The target is the small ribosomal subunit protein bS16.

Target sequence: MAVKIRLARGGAKKRPFYRVVVANATAPRDGDFLEKVGTYDPMLALDNSERVVLKKDRIEYWLGTGAKPTERVAKFIEQAGVTLPEKVKKEMEVKAKNRKARPSKKEDKEA

Starting nanobody, numbered sequentially along the chain: DVQLQASGGGSVQAGGSLRLSCVASQNISNIVEMGWYRQVPGSQRERVALIFFDDPKYAGSVEGRFTISRDNAKNSIYLQMNNLKPEDSAVYYCRAFYGRNYWGQGTQVTVSS

This is the structural model for those sequences.
């Protein structure tokens, strides 16, 4: 069963709050998840340790099991200091190239 | 190693408008969080506006008056400041988060009553 790591938006309309969650790929975006592995509260001060909270060991564990981060999650966690597996980095590079390429190029979808 | 160049500051009467620009040295579509901060002498920098991917957020004191936006084609973010007040006077800094915080040199905004 495919497992993904994705952002889940919560909080009030003017006070959004984000969770980084591990979920089965077949689960609804607002449905159950296997584990919450991080939070992001952009309204907190830059020096507040609760602004960006990533359970790096848990994220690395799930990546090691083959969990697939969405493109936004991969960018976010890498820029927050999590090392991505080389396979994930290569997949992101291919998707970025295909997104900027001519419309005749097609990006293969995962099953 | 993101370089940021902020511009668009100046002097304006209360009620007026200014548009700040911040040009980045690399493709901002890969930068997940950018924003504007301001500082008056003797105080800490305070958040004015930020954008996480395409989701903007504002300090309460500027919401409804300021609008942050991004233009990936020009590698820039902007801050449209309307209905300016004397308390908006400060040095405005552009920020990008890309593994660490990167700051621009700042641009002075002065609002006279």
């Amino acid at each position: 069963m495919a497992v993904k790591i994705r952002l889940a938006r919560g909080g009030a309309k003017k006070r959004p709050f984000y969770r980084v969650v591990v979920a089965n790929a077949t689960a609804p975006r607002d449905g159950d998840f296997l584990e919450k592995v991080g939070t992001y509260d952009p309204m907190l001060a830059l020096d507040n340790s609760e602004r960006v909270v990533l359970k790096k060991d848990r994220i690395e564990y799930w990546l090691g099991t083959g969990a697939k981060p969405t493109e936004r999650v991969a960018k976010f966690i890498e820029q927050a200091g999590v090392t991505l597996p080389e396979k994930v980095k290569k997949e992101m590079e291919v998707k970025a190239k295909n997104r900027k390429a001519r419309p005749s190029k097609k990006e293969d979808k995962e099953a | 190693d993101v370089q940021l160049q902020a511009s668009g500051g100046g002097s304006v009467q209360a009620g007026g408008s200014l548009r700040l620009s911040c040009v980045a040295s690399q493709n901002i579509s890969n930068i997940v969080e950018m924003g504007w901060y301001r500082q008056v002498p003797g105080s800490q920098r305070e958040r004015v506006a930020l954008i996480f991917f395409d989701d903007p957020k504002y300090a309460g004191s500027v919401e409804g008056r300021f609008t942050i936006s991004r233009d990936n084609a020009k590698n820039s973010i902007y801050l449209q400041m309307n209905n300016l007040k004397p308390e908006d006077s400060a040095v405005y800094y552009c920020r990008a988060f890309y593994g660490r915080n990167y700051w621009g040199q700042g641009t002075q905004v002065t609002v006279s009553s």

All structures and binding outcomes here are computed predictions, not measurements.

Q: How does the starting nanobody fare with I31Y, F52L and F53Y?

A: This candidate underperforms it badly in silico, with no reliable pose. In the start, I31 only grazes the target's Q79, F53 rests on its R72, and F52 nestles among its L7, Y18, Y40 and F76. Leucine may fill that largely aromatic patch poorly, but no single swap can be blamed.

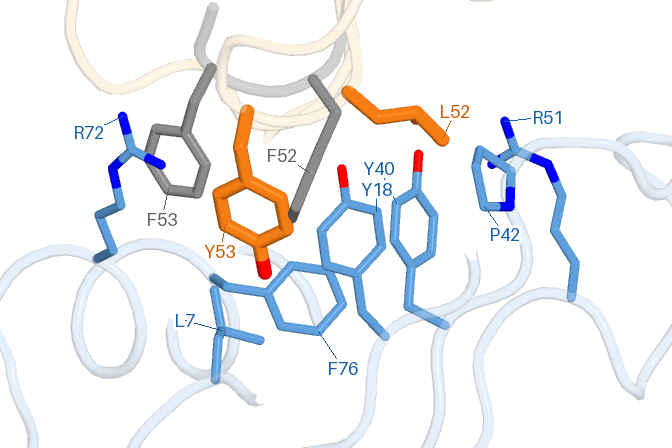
F53Y and F52L near the target's Y18, Y40, R72 and F76, with old side chains gray, new ones orange and target residues blue. Here and below, any dashes link polar atoms that lie close in one sampled model; a bond that most other predictions lack is treated as absent in the text.

Q: What do V32F, F97Y and G99F do to the starting design?

A: The candidate outperforms it in silico and becomes the current lead. In CDR3, Y97 trades packing on the target's Q79 and A80 for a hydrogen bond to the Q79 backbone. F99 gives up glycine's backbone hydrogen bond but lies against the target's helical E78 and Q79. In CDR1, F32 still touches the target's F76 and Q79 but loses K75 and a backbone bond to Q79. Elsewhere, the binder's N30 gains a hydrogen bond to K75, while its E33 stops packing on the target's Y40.

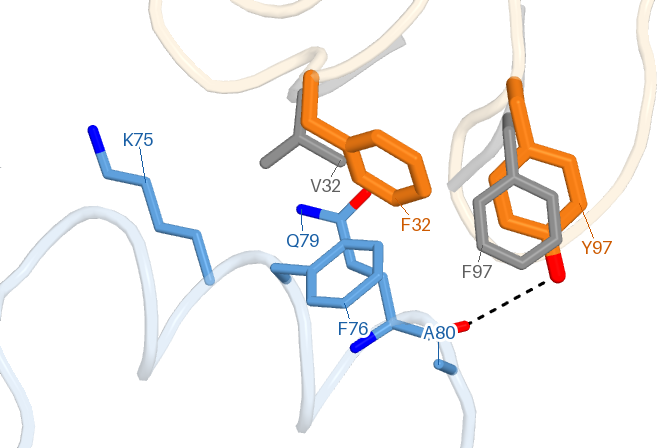
V32F and F97Y beside the target's K75, F76, Q79 and A80.

Q: What if F32V restores the original valine?

A: It outperforms the current lead in silico and takes its place. Valine regains the target's K75 while keeping F76 and Q79, so a compact side chain seems to fit this helix better. The earlier gain therefore probably came from Y97, F99 or both, which stay.

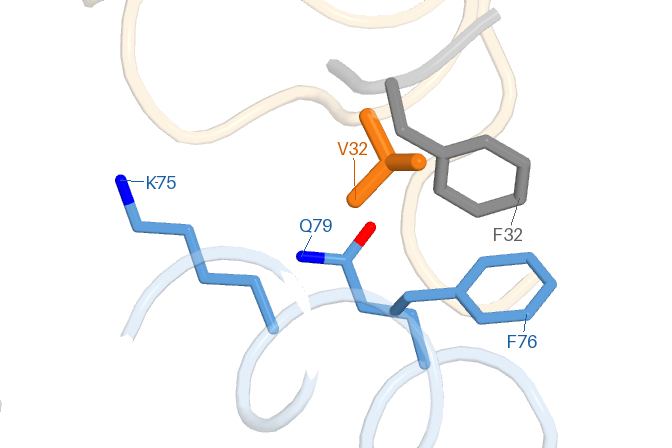
F32V against the target's K75, F76 and Q79.

Q: How do E33W, D54W and Y97N compare with the current lead?

A: They underperform by a wide margin in silico, and no dependable pose emerges. The lead's E33 hydrogen-bonds to the target's Y40 and pairs with its R51, while D54 pairs with its R72. Tryptophans can form neither salt bridge, a plausible cost, though Y97 is replaced too.

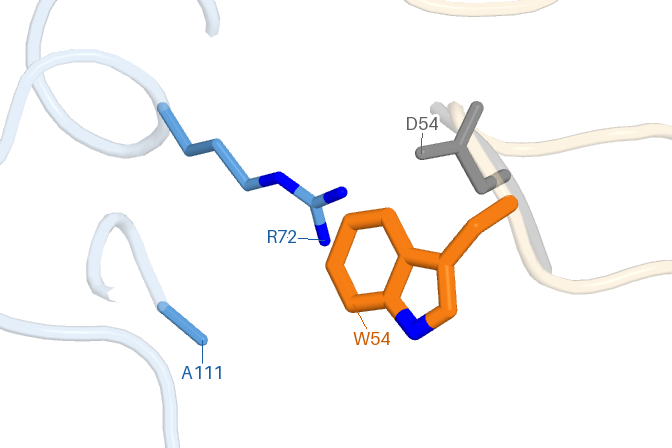
D54W near the target's R72.

Q: What does Y97L do alone?

A: Leucine underperforms tyrosine in silico. It only brushes the target's R51 and Q79, losing the bond to the Q79 backbone. The binder's N30 also loses its bond to the target's K75, and V32 comes off Q79, so the cost may reflect wider loosening along the helix.

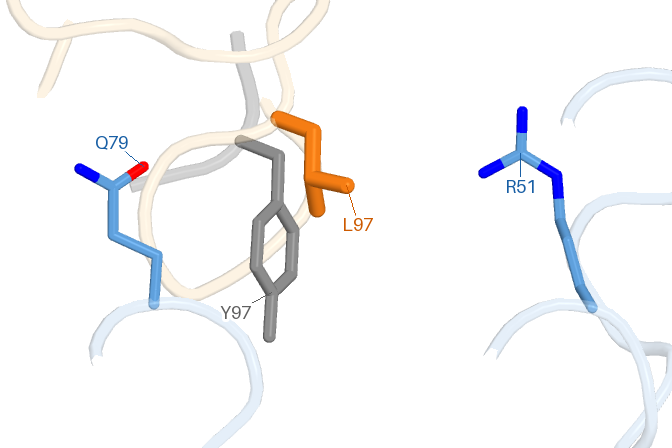
Y97L with the target's R51 and Q79.

Q: What comes of E33W, Y97Q and Y98S?

A: The candidate heavily underperforms the current lead in silico and has no trustworthy pose. It replaces E33, which binds the target's Y40 and R51, and both tyrosines that meet its Q79. Sharing E33W with an earlier loss makes that swap a suspect, without isolating it.

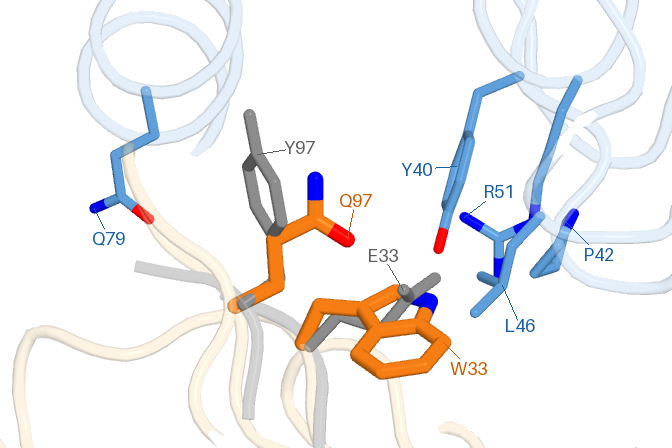
E33W and Y97Q near the target's Y40, R51 and Q79.

Q: How does the binder take N30Q, D55E and Y97K?

A: It underperforms sharply in silico, leaving its placement uncertain. In the lead, N30 hydrogen-bonds to the target's K75 and Q79, D55 to its Y18, and Y97 to its Q79 backbone. N30Q and D55E keep their chemistry but add a carbon, which could misplace those bonds; lysine's share is unknown.

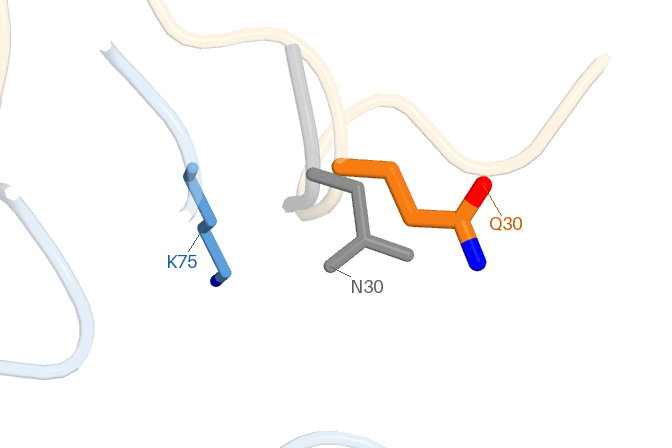
N30Q beside the target's K75.

Q: What is the effect of Y58K, Y97F and F99L?

A: Together they underperform the current lead in silico. Position 58 hardly reaches the target's M43 either way. F97, lacking the hydroxyl, merely skims the target's Q79 and A80, while L99 loses E78 but packs on Q79 and bonds to its backbone. The binder's V32 and E33 regain their starting contacts, and its K57 leaves M43. The weaker hold of CDR3's side chains may outweigh the gains.

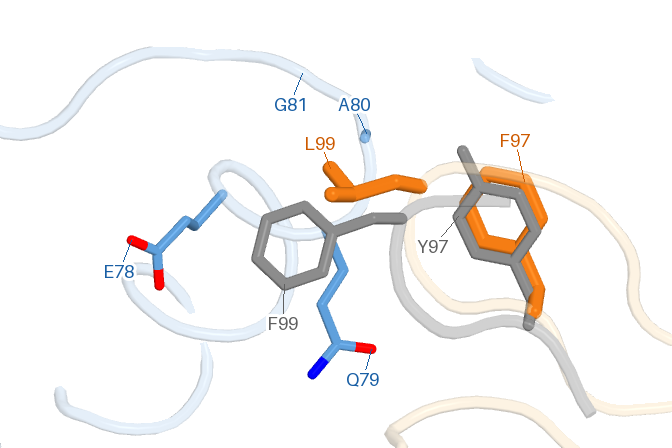
F99L and Y97F along the target's E78, Q79 and A80.

Q: Where do K57F, Y98D and F99G leave the design?

A: It performs about level with the current lead in silico, and the lead stays. K57 touches the target's F17 and M43 and hydrogen-bonds to its Y18, whereas F57 spreads over R9, P16, Y18, P42 and M43. Meanwhile D98 and G99 scarcely reach the target's Q79, and Y97 loses its bond there. Broader CDR2 packing may offset the CDR3 losses.

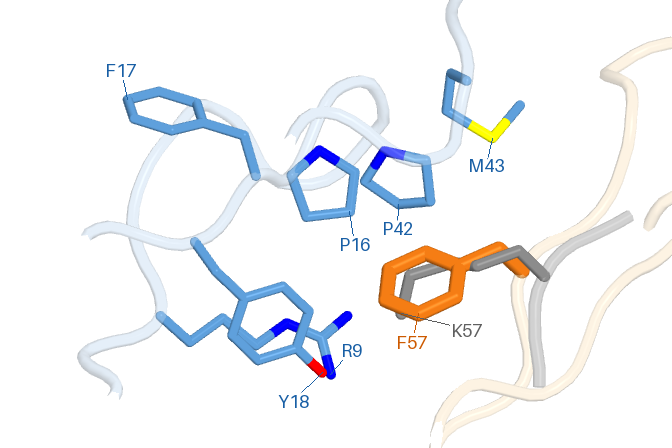
K57F among the target's R9, P16, F17, Y18, P42 and M43.

Q: What happens with D54Y alone?

A: It underperforms severely in silico, with no convincing pose. The lead's D54 forms a salt bridge with the target's R72, and tyrosine exchanges that charge for a bulky ring. This swap suffices for the loss, suggesting that a small acid suits this basic surroundings.

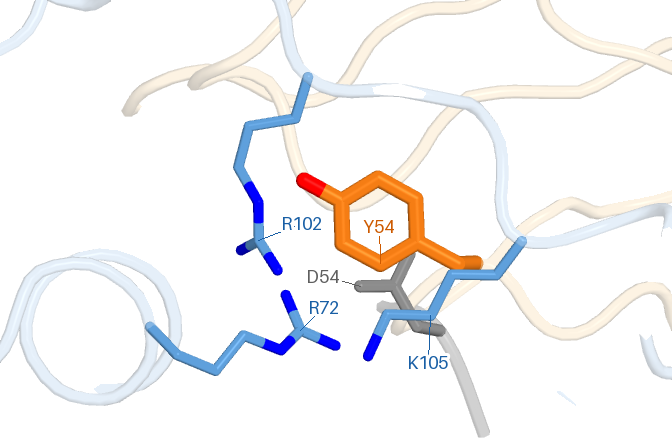
D54Y near the target's R72, R102 and K105.

Q: How do F52Y, R95Q and Y98R fare?

A: In silico they greatly underperform the current lead, and the pose is unresolved. Glutamine removes the binder's R95 charge from beside the target's R51, which might seem helpful, but R95 also packs on the target's L46. F52Y brings a hydroxyl into the target's aromatic patch, and Y98R replaces a ring lying on its Q79. Any of these could be responsible.

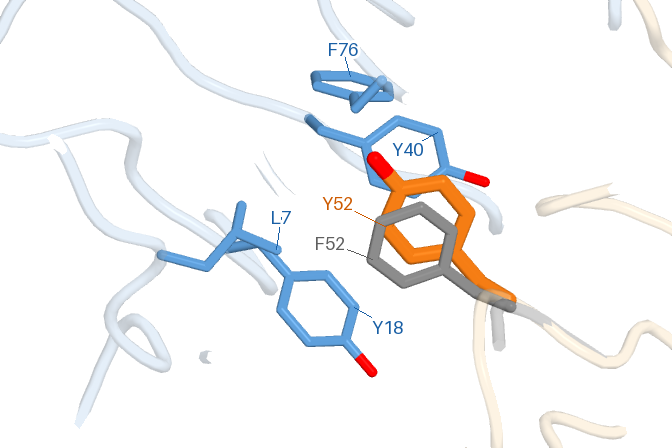
F52Y amid the target's L7, Y18, Y40 and F76.

Q: What follows from N30S, D54G and K57R?

A: The candidate underperforms by far in silico and settles into no clear pose. Serine shortens the residue bonded to the target's K75, and arginine enlarges the one bonded to its Y18. Glycine removes the acid facing the target's R72 without adding bulk, which fits a need for that charge but does not prove it.

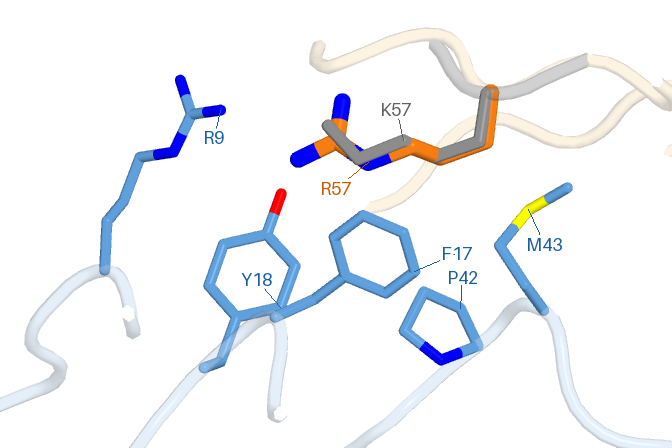
K57R near the target's F17, Y18 and M43.

Q: What do I31V, K57I and Y98H bring?

A: This candidate outperforms the current lead in silico, and all three swaps carry forward. Position 31 has no lasting target contact before or after. I57 exchanges lysine's contacts for packing on the target's P16 and P42, nonpolar rings suited to isoleucine. H98 hydrogen-bonds to the target's Q79, where tyrosine only packed, and the binder's framework E63 now reaches the target's K14. The credit cannot be divided.

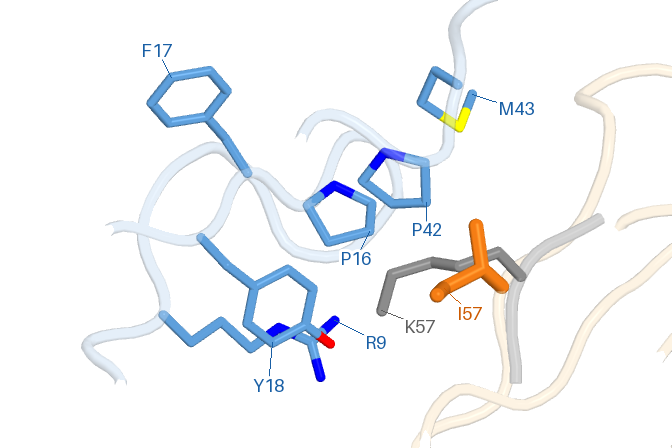
K57I with the target's P16, F17, Y18, P42 and M43.

Q: How do F52E, D54F and R95Y compare with this lead?

A: They underperform it drastically in silico, without a credible pose. Glutamate puts a charge in the target's L7, Y18, Y40 and F76 patch, where burial is probably costly, and R95Y alters the contact with its L46. D54 now only grazes the target's R72, so a lost salt bridge is not the explanation here.

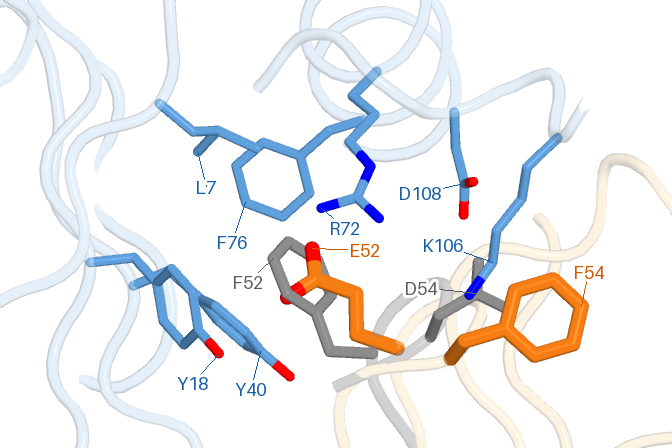
F52E and D54F near the target's Y18, Y40, R72 and F76.

Q: What about N30E, F52I and D54Y?

A: Here the binder strongly underperforms in silico, and its pose is doubtful. Glutamate might pair with the target's K75, but it replaces an asparagine already bonded there. Isoleucine keeps position 52 nonpolar while losing the ring, and D54Y was damaging alone in the previous lead.

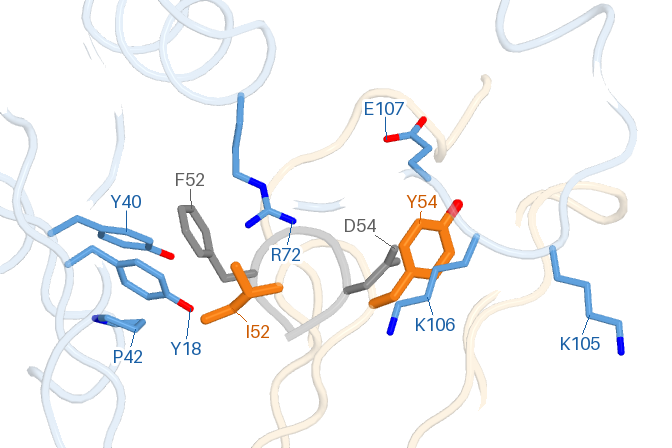
F52I and D54Y near the target's Y18, Y40 and R72.

Q: What does H98D do by itself?

A: It underperforms the current lead by a large margin in silico. Aspartate trades the hydrogen bond to the target's Q79 for a salt bridge with its K75, and the pose shifts. The binder's E63 pairs with the target's K14, I57 reaches M43 and F99 reaches K75, but N30 loses its bonds to K75 and Q79, and V32 leaves K75. The new bridges apparently cannot repay CDR1's lost grip. D98 appeared in a level candidate earlier, so context may matter.

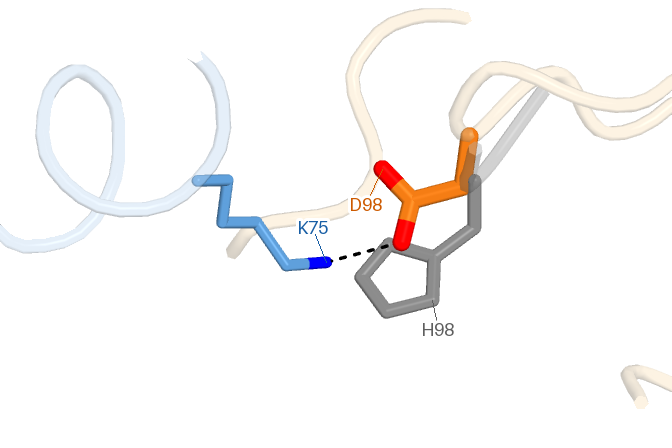
H98D beside the target's K75.

Q: How does the design respond to F53D, I57L and Y97H?

A: It underperforms steeply in silico, with no reliable placement. F53 lies against the target's R72 and K75; aspartate complements their charge but offers little surface to their long side chains. Leucine reshapes the contact with the target's P16 and P42, and histidine shortens the reach toward its Q79. The cause remains open.

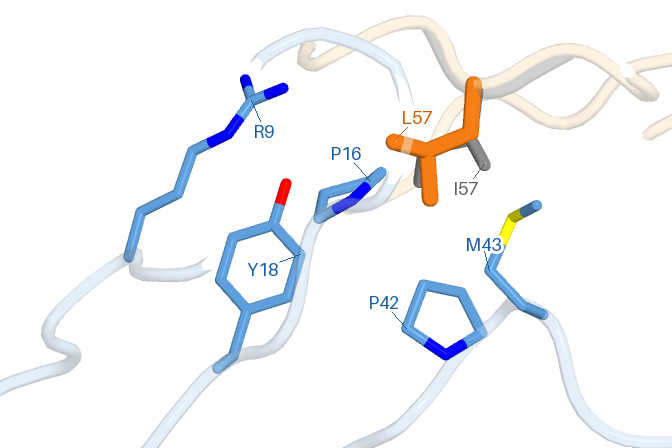
I57L near the target's P16, Y18 and P42.

Q: What results from V32E, D55Y and H98N?

A: The candidate substantially underperforms the current lead in silico, and no firm pose is found. Glutamate brings charge against the target's F76, and asparagine alters the partner of its Q79. Tyrosine removes D55, which in this lead both hydrogen-bonds to the target's Y18 and pairs with its R72. Each could contribute.

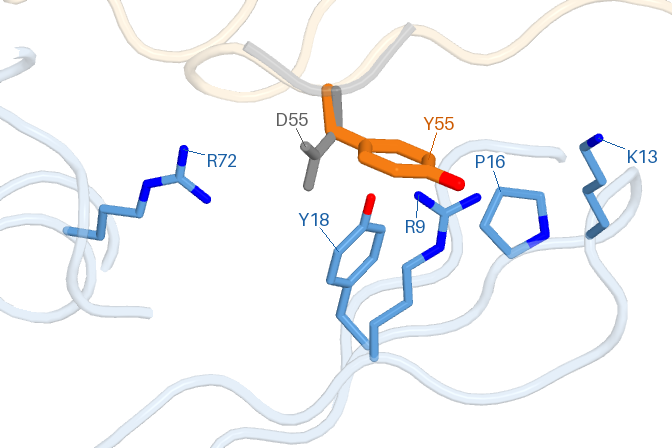
D55Y near the target's Y18 and R72.

Q: What does Y97R do alone?

A: It roughly matches the current lead in silico, so tyrosine stays. Arginine loses the hydrogen bond and packing at the target's Q79, and the binder's L50 comes off the target's P42. The contacts do not explain this tolerance, but Y97's bond seems dispensable here.

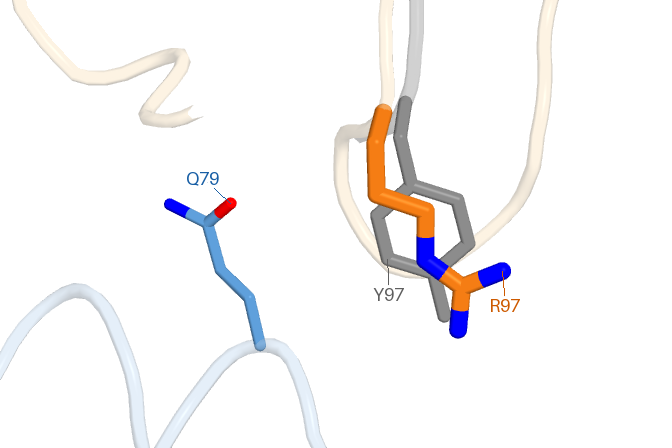
Y97R beside the target's Q79.

The best design carries I31V, K57I, F97Y, Y98H and G99F. It far outperforms the start in silico, with a confidently predicted interface.

Final sequence: DVQLQASGGGSVQAGGSLRLSCVASQNISNVVEMGWYRQVPGSQRERVALIFFDDPIYAGSVEGRFTISRDNAKNSIYLQMNNLKPEDSAVYYCRAYHFRNYWGQGTQVTVSS

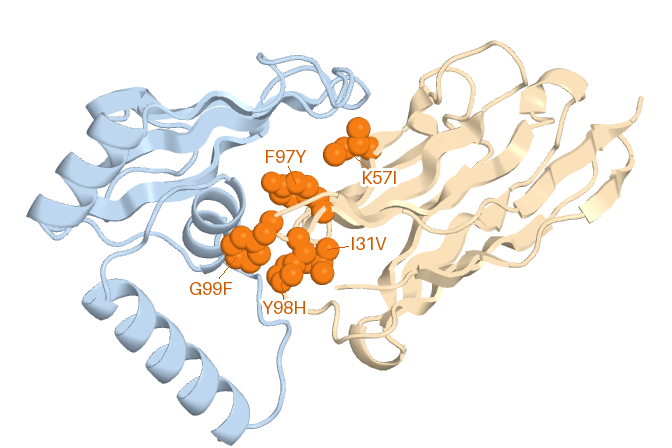
The final complex, with the target pale blue, the binder pale orange and side chains that differ from the start as orange spheres.

The predictions favor a binder that grips the target's helix at K75 to Q79 with a short polar N30, a compact V32, a hydrogen-bonding H98 and rings at 97 and 99. At 97, arginine is tolerated and leucine does worse. They also favor F52 in the target's aromatic patch, F53 against its R72 and K75, and nonpolar I57 on its P16 and P42. Acids at 33 and 55 meet the target's R51 and R72, while the binder's Y37, R95 and W103 cover the target's L46. Many of these preferences rest on contacts and combined swaps.

Single swaps give the firmest predicted warnings: avoid phenylalanine at 32, tyrosine in place of D54, and aspartate in place of H98, whose new salt bridge comes with a shifted pose and a looser hold on the helix.